Scientist: The target is a bacterial ester cyclase: MMRSDLRKQCLAAFIQAVWDEGRVDAADDYIAEAYVIHHDPGDPWHGQTLDRAGFKDRVRQSRAAFPHQRFATQGLFADGDSVVMTWLWRGTHAADLPGFPATGQTIHMSGATVYMFDADDRLTGHWQITDRLGVYQQLQRGRQETSPAS

The starting minibinder is: SEAEEKLESVFMRALKNRSMRDVEIFVAAVKNEDIDREQLSSILKDLGLSEEDQKQLVDAVFAFKEENKDDPENISEFLDKLKSEIREAKS

Co-folded model of the target and the binder:
């Protein structure tokens, strides 16, 4: 009831500033001092609690191969201290991943994330499912099509 | 335009001493096509703005949106411009 509209807009602002635009230090204004990744299968930080520096490092590493990325929010649903965001994502494969040299192809991903808030309207963590298999299949196809000898 | 100039003036005065987070939340809220006056006022109240600043911002926002009702890209571009201007002023 009391802060759902604010939290939805706080989340939208956070996604744009930190993830879309890559202004990683802006995260200090949006997240709590401890950020818990409650569930995120396939994410190297799954199940960890990160401080602000660790969270920012995660963003840097996660954006490294896809610096030109965008989230497209499909829905925002608030209940209690949580906001659920359903989303589409696209990114250009612009730098090497282990086993996947950059191809320049556009990669598409979708998912749903439950973001949790504290009483000061800061993010304290998430529970996320993403289509990582679909992303892996796209990377495999791109590697097969663009594996130059030189 | 007069609506753009008014919004810029009120925006800079009302949000100059607020954090960039508060500015970014305001911009995200105004970019939401479905937000109404009551919802925007409620967000500004929750951010701790005075009742006077709430009213002035809401009035300026909705005058601006009416002027640009057929041009949502201009709405988004103008708001990003304001966000950039206030960020520079705070640095």
């Amino acid at each position: 009831m009391m802060r759902s509209d604010l939290r939805k807009q706080c989340l939208a602002a956070f996604i744009q500033a930190v993830w879309d635009e890559g202004r990683v230090d802006a995260a200090d204004d949006y997240i709590a001092e401890a950020y818990v990744i409650h569930h995120d299968p396939g994410d190297p930080w799954h199940g960890q609690t990160l401080d602000r520096a660790g969270f920012k490092d995660r963003v840097r590493q996660s954006r490294a191969a896809f610096p030109h990325q965008r989230f497209a929010t499909q829905g925002l649903f608030a209940d209690g201290d949580s906001v659920v965001m359903t989303w589409l994502w696209r990114g250009t494969h612009a730098a090497d991943l282990p086993g996947f040299p950059a191809t320049g192809q556009t990669i598409h991903m979708s998912g749903a994330t439950v973001y949790m808030f504290d009483a000061d309207d800061r993010l304290t963590g998430h529970w996320q499912i993403t289509d990582r298999l679909g992303v892996y299949q796209q990377l495999q196809r791109g590697r097969q099509e663009t594996s130059p000898a030189s | 335009s007069e609506a753009e100039e008014k919004l810029e003036s009120v925006f800079m005065r009302a949000l100059k001493n607020r954090s960039m987070r508060d500015v970014e939340i305001f911009v995200a809220a105004v970019k939401n096509e479905d937000i109404d006056r009551e919802q925007l006022s409620s967000i500004l109240k929750d951010l701790g703005l005075s009742e006077e600043d709430q009213k002035q911002l809401v009035d300026a926002v909705f005058a601006f949106k009416e002027e640009n009702k057929d041009d949502p890209e201009n709405i988004s571009e103008f708001l990003d411009k304001l966000k950039s201007e206030i960020r520079e002023a705070k640095s």

Colleague: All structures and effects here come from computed predictions, not measurements.

Scientist: Should the binder variant E24Q+A28V+D46S bind worse than our template, the starting design? In helix 2, E24 forms a salt bridge with target R23 and a hydrogen bond to Y30, while A28 rests against target A12 and A13. D46, in helix 3, grazes target M2, R3 and L6.

Colleague: Yes, it is predicted to bind far worse, with no reliable placement on the target. Glutamine removes a charge and valine may crowd a close helix contact, but their effects cannot be separated.

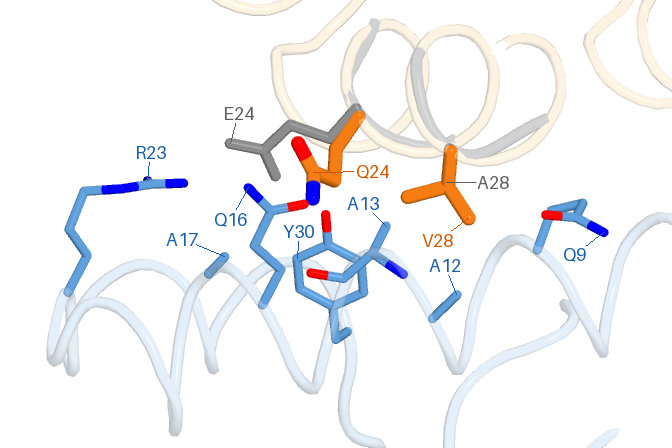
E24Q and A28V laid onto the template's pose near target A12, A13, R23 and Y30, with old side chains gray, new ones orange and target residues blue. In every panel, a dashed line is a polar contact in that particular model; the description keeps to bonds found in a majority of the models.

Scientist: Is E24V+I43W a gain, a loss or neutral? Besides E24, it replaces I43, which lies against target D5 and L6 from binder helix 3.

Colleague: A large predicted loss, with no dependable pose. Valine cannot make glutamate's polar contacts, and tryptophan may be too bulky for the space beside target L6.

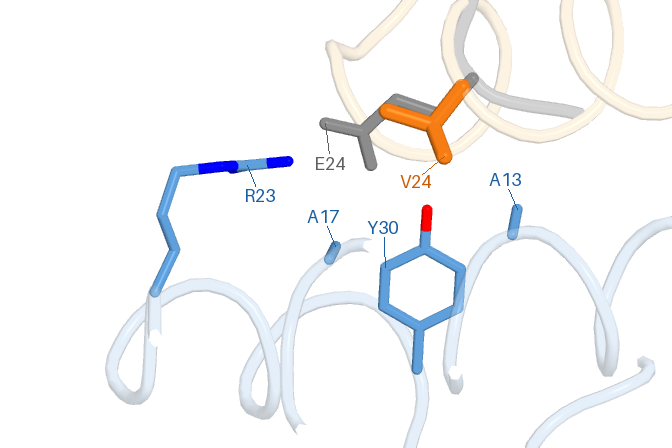
E24V overlaid on the template's pose, near target R23 and Y30.

Scientist: Good or bad for binding: A28G+D80E? A28 sits against the two target alanines, and D80, in binder helix 5, brushes target Q16.

Colleague: Very bad in the prediction, which leaves the docking uncertain. Glycine removes the packing methyl group and tends to weaken helices, though the longer acid at 80 could contribute.

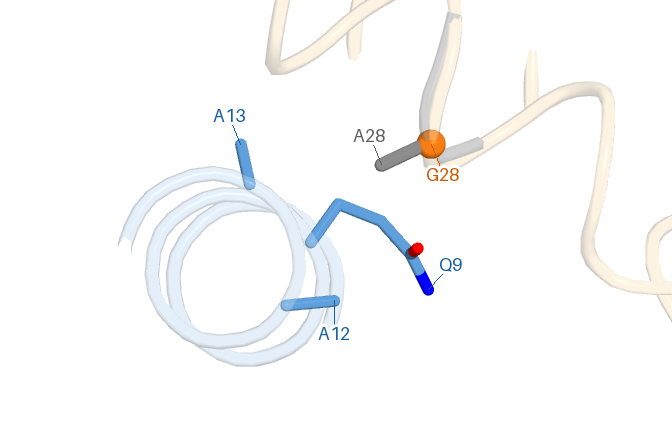
A28G overlaid on the template's pose, near target A12 and A13.

Scientist: Does A28V+A29I tighten or loosen binding? Binder A29, next door to A28, lies against target Q9.

Colleague: It is predicted to loosen it greatly, and no convincing complex emerges. Two branched side chains may hold apart helices that the alanines let approach closely.

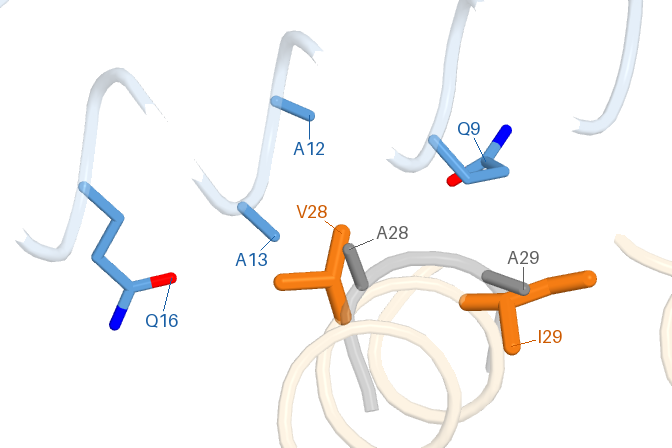
A28V and A29I with target Q9, A12 and A13.

Scientist: Would you expect E24Y+K83Q to destabilise the complex? E24 engages target R23 and Y30, while K83, in binder helix 5, only skims target Q16 and E21.

Colleague: Yes, severe destabilisation is predicted, and the binder's position is unclear. Tyrosine can hydrogen-bond, but a large neutral ring is probably a poor substitute for a carboxylate. The lysine's charge disappears too.

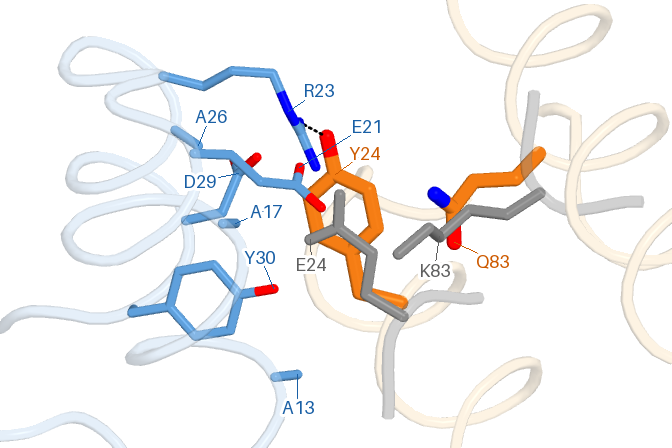
E24Y and K83Q with target E21, R23 and Y30.

Scientist: Should E24Q+L47F bind worse than the template? It pairs the glutamine at 24 with a replacement of L47, which contacts target L6 from helix 3.

Colleague: Yes, far worse by prediction, without a trustworthy pose. Glutamine keeps glutamate's shape but not its charge, and phenylalanine may fit poorly against target L6. Either could be responsible.

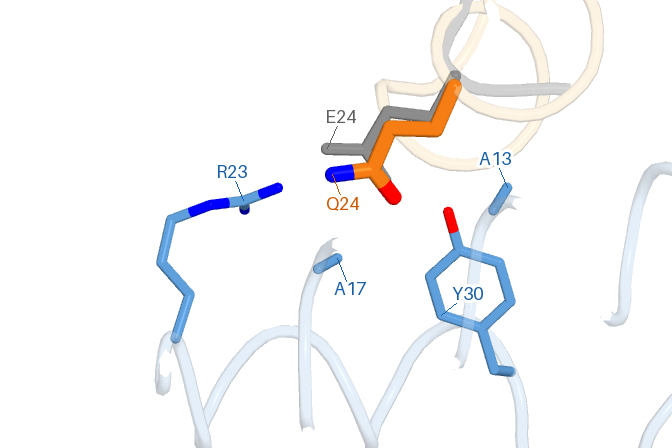
E24Q overlaid on the template's pose, near target R23 and Y30.

Scientist: How would you label R21L+R87I: gain, loss or neutral? Binder R21, in helix 2, hydrogen-bonds to the backbone of target D29 and D121 and leans on D29 and Y30. R87, in helix 5, sits near target R23, another positive charge.

Colleague: A large computed loss, with no settled binding mode. Leucine's side chain cannot donate those hydrogen bonds, which plausibly outweighs any relief of repulsion at 87.

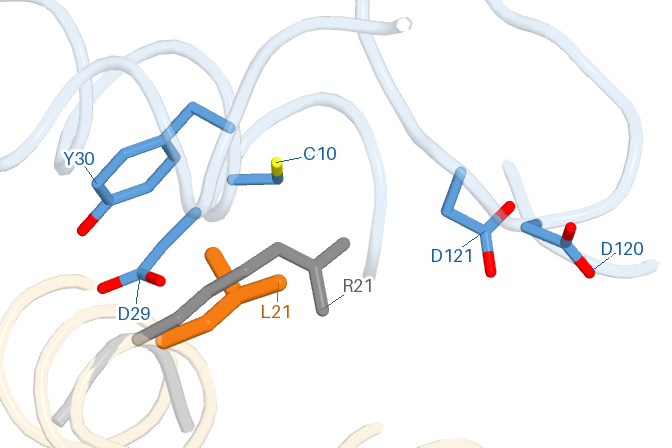
R21L overlaid on the template's pose, near target D29, Y30 and D121.

Scientist: Is E24D+A28V+A29Q good or bad for binding? It changes the helix 2 residues facing target R23 and Y30, A12 and A13, and Q9.

Colleague: Very bad, according to the prediction, and the pose is unreliable. Aspartate preserves the charge with less reach, while both alanines grow, so crowding is a possible cause.

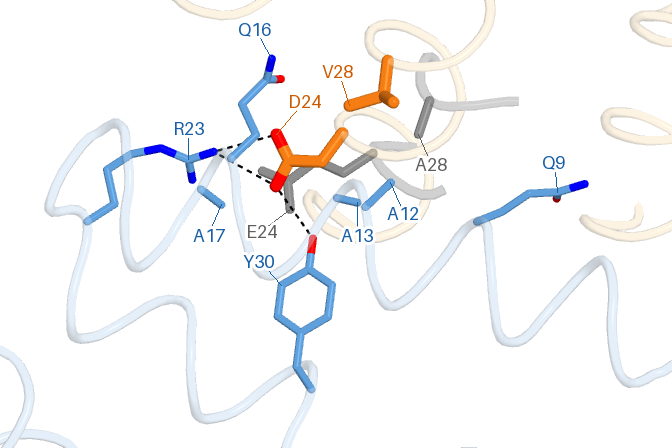
E24D and A28V with target A12, A13, R23 and Y30.

Scientist: With R21M+K83R, is binding tightened or loosened? R21 holds the target backbone at D29 and D121, and K83 lies lightly against target Q16 and E21.

Colleague: Greatly loosened in the prediction, with no clear docking. Methionine is long and flexible but, like leucine, lacks arginine's charge and hydrogen-bond donors. Both variants suggest that those matter at 21, though neither isolates it.

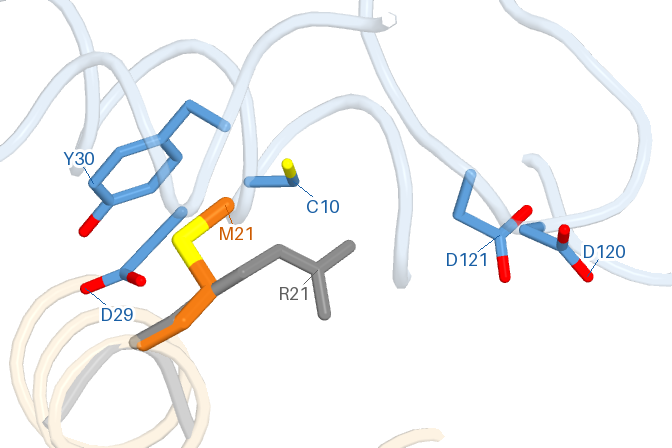
R21M overlaid on the template's pose, near target D29, Y30 and D121.

Scientist: Would K31R+I43M destabilise the complex? K31, in binder helix 2, just reaches target Q16, and I43 sits against target D5 and L6.

Colleague: Yes, the predicted complex is much less stable. R31 hydrogen-bonds to target Q16, and M43 contacts L6 and Q9 instead of D5 and L6. Binder D80 also ends up near the negative target E21. Repulsion or altered packing may outweigh the new hydrogen bond.

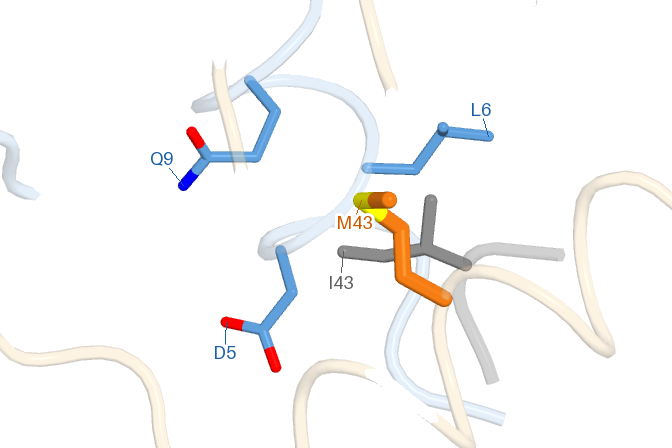
I43M with target D5, L6 and Q9.

Scientist: Should E24D+Q39L bind worse than the template? E24 pairs with target R23 and Y30, while Q39, in helix 3, makes glancing contact with target D5.

Colleague: Yes, it is expected to bind far worse. D24 keeps both polar contacts, and L39 lies against target D5. However, binder R21 loses its hydrogen bond to target D121, I25 loses target Q9, and I43 loses target D5. The shorter acid may pull the binder out of alignment, or leucine may suit its charged neighbour poorly.

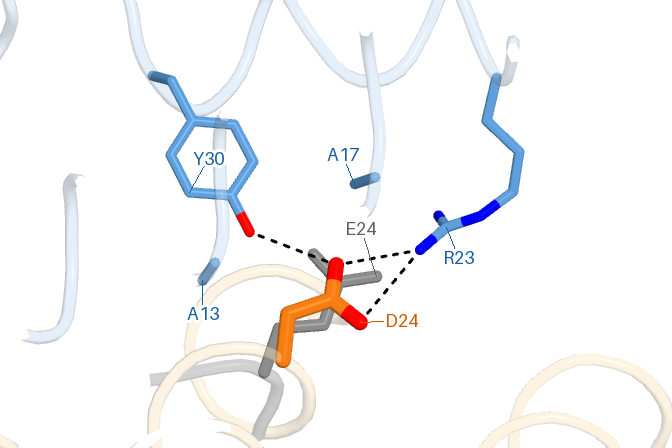
E24D with target R23 and Y30.

Scientist: Gain, loss or neutral for D46L+R87Q? D46 grazes target M2, R3 and L6, and R87 is close to the positive target R23.

Colleague: A predicted gain, so this becomes the template. L46 settles against target M1, R3 and L6, and Q87 only brushes R23, although binder I25 loses contact with target Q9. Leucine probably suits this largely hydrophobic patch better than a charge does. Reduced repulsion at 87 may also help.

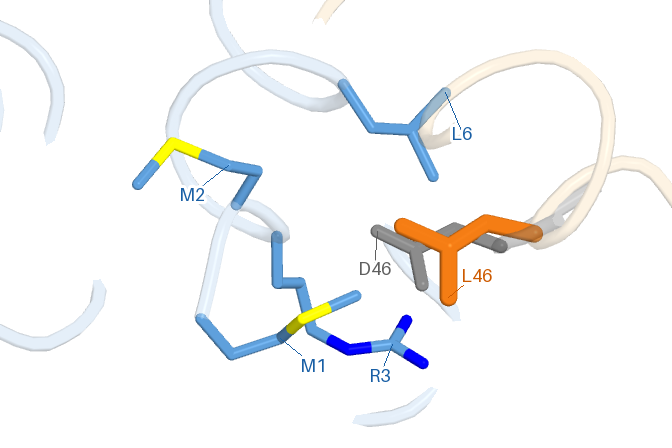
D46L with target M1, M2, R3 and L6.

Scientist: Good or bad for binding: Q39S+L79A? Q39 skims target D5, and L79, in binder helix 5, has no lasting contact with the target.

Colleague: Good, the prediction says, and both replacements enter the template. S39 hydrogen-bonds to target D5, and binder D80 gains a hydrogen bond to target Q16. A small hydroxyl plausibly suits the aspartate. A79 still makes no steady contact, so any effect of it is probably indirect.

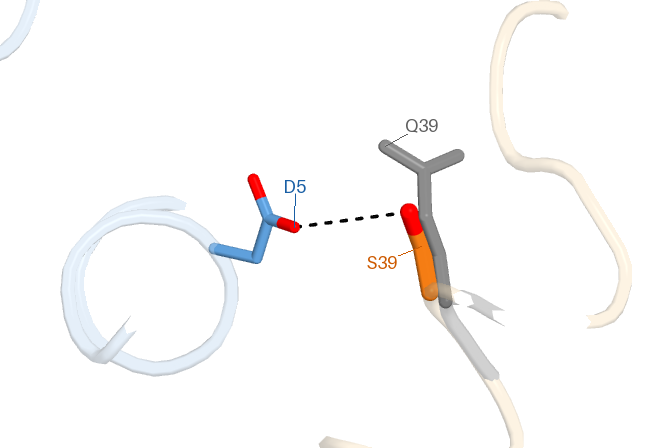
Q39S with target D5.

Scientist: Does E4D+K83L+Q87R tighten or loosen binding? E4, in binder helix 1, makes no persistent target contact. In this template, K83 forms a salt bridge with target E21 but is near R23, which Q87 brushes.

Colleague: It is predicted to tighten it, making this the template. The restored R87 takes over the salt bridge to target E21 and rests against R23 despite their like charges. L83 grazes target Q16, and D4 makes no steady contact. Binder E24 loses its salt bridge to target R23, and A28 a contact with target Q9. Perhaps the positive charge is better placed at 87 than at 83, though the starting design has both.

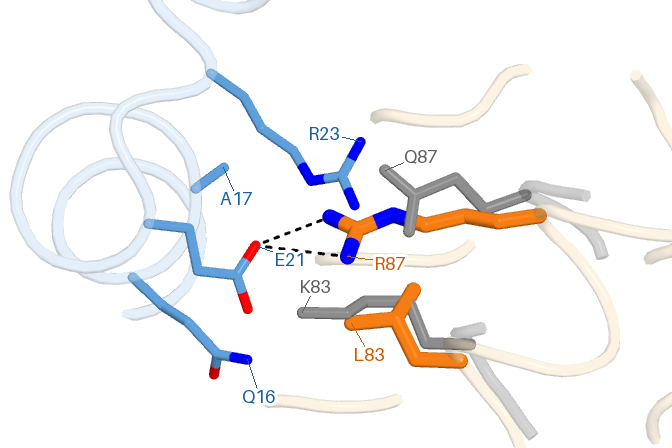
Q87R and K83L with target Q16, E21 and R23.

Scientist: Would you expect A28S+A29G+L83Y to destabilise the complex? The binder's alanines lie against target A12, A13 and Q9, and L83 grazes Q16.

Colleague: Yes, the computed destabilisation is large, so the template stays. S28 hydrogen-bonds to target Q9 and keeps A13 but not A12, while G29 hardly reaches Q9. Y83 hydrogen-bonds to and lies against target R23. Binder E24 regains its salt bridge and I43 contacts target Q9, but D80 loses its bond to target Q16, and R87 loses its E21 bridge and R23 packing. The new contacts apparently cannot compensate for the looser helix contact and the displaced arginine.

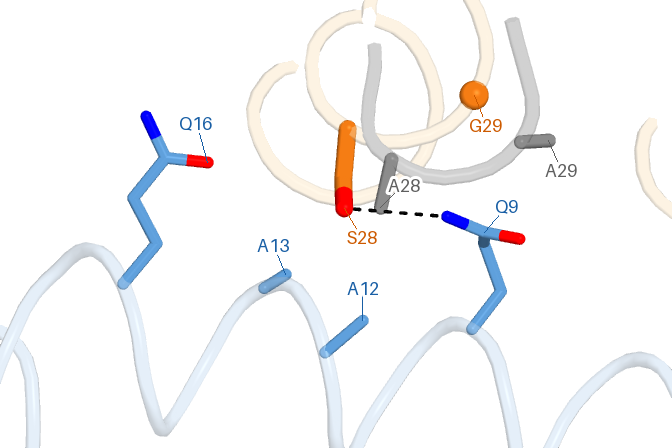
A28S and A29G with target Q9, A12 and A13.

Scientist: Which design is best overall?

Colleague: The one carrying E4D+Q39S+D46L+L79A+K83L, with R87 back as it began. It has a confidently modelled interface and is predicted to bind far better than the start: SEADEKLESVFMRALKNRSMRDVEIFVAAVKNEDIDRESLSSILKLLGLSEEDQKQLVDAVFAFKEENKDDPENISEFADKLLSEIREAKS

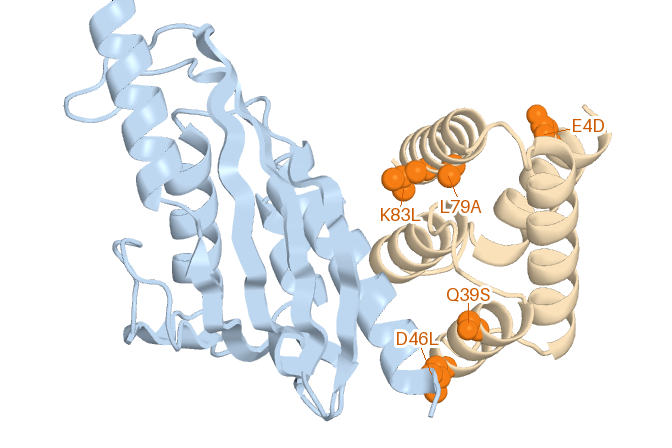
The whole final complex, with the target pale blue, the binder pale orange and side chains that differ from the start as orange spheres.

Scientist: What does this target want from a binder?

Colleague: In binder helix 2, the predictions favor arginine at 21 for the target backbone at D29 and D121, and glutamate at 24 for target Y30. That glutamate's salt bridge to R23 appears dispensable, since the best design lacks it. Isoleucine at 25 covers target L6, Q9 and C10, and alanines at 28 and 29 allow a close approach to Q9, A12 and A13.

In helix 3, they favor aliphatic side chains, I43, L46 and L47, around target L6, with L46 also reaching M2, and a small hydrogen-bond donor at 39 for target D5. At the edge, binder K31 and D80 hydrogen-bond to target Q16, and R87 pairs with target E21.

The predictions disfavor variants that replace R21 or E24, make the alanines larger, smaller or polar, or put aromatic rings at 43 or 47. Because every replacement comes with others, these preferences are inferences, and an added hydrogen bond alone does not assure better predicted binding.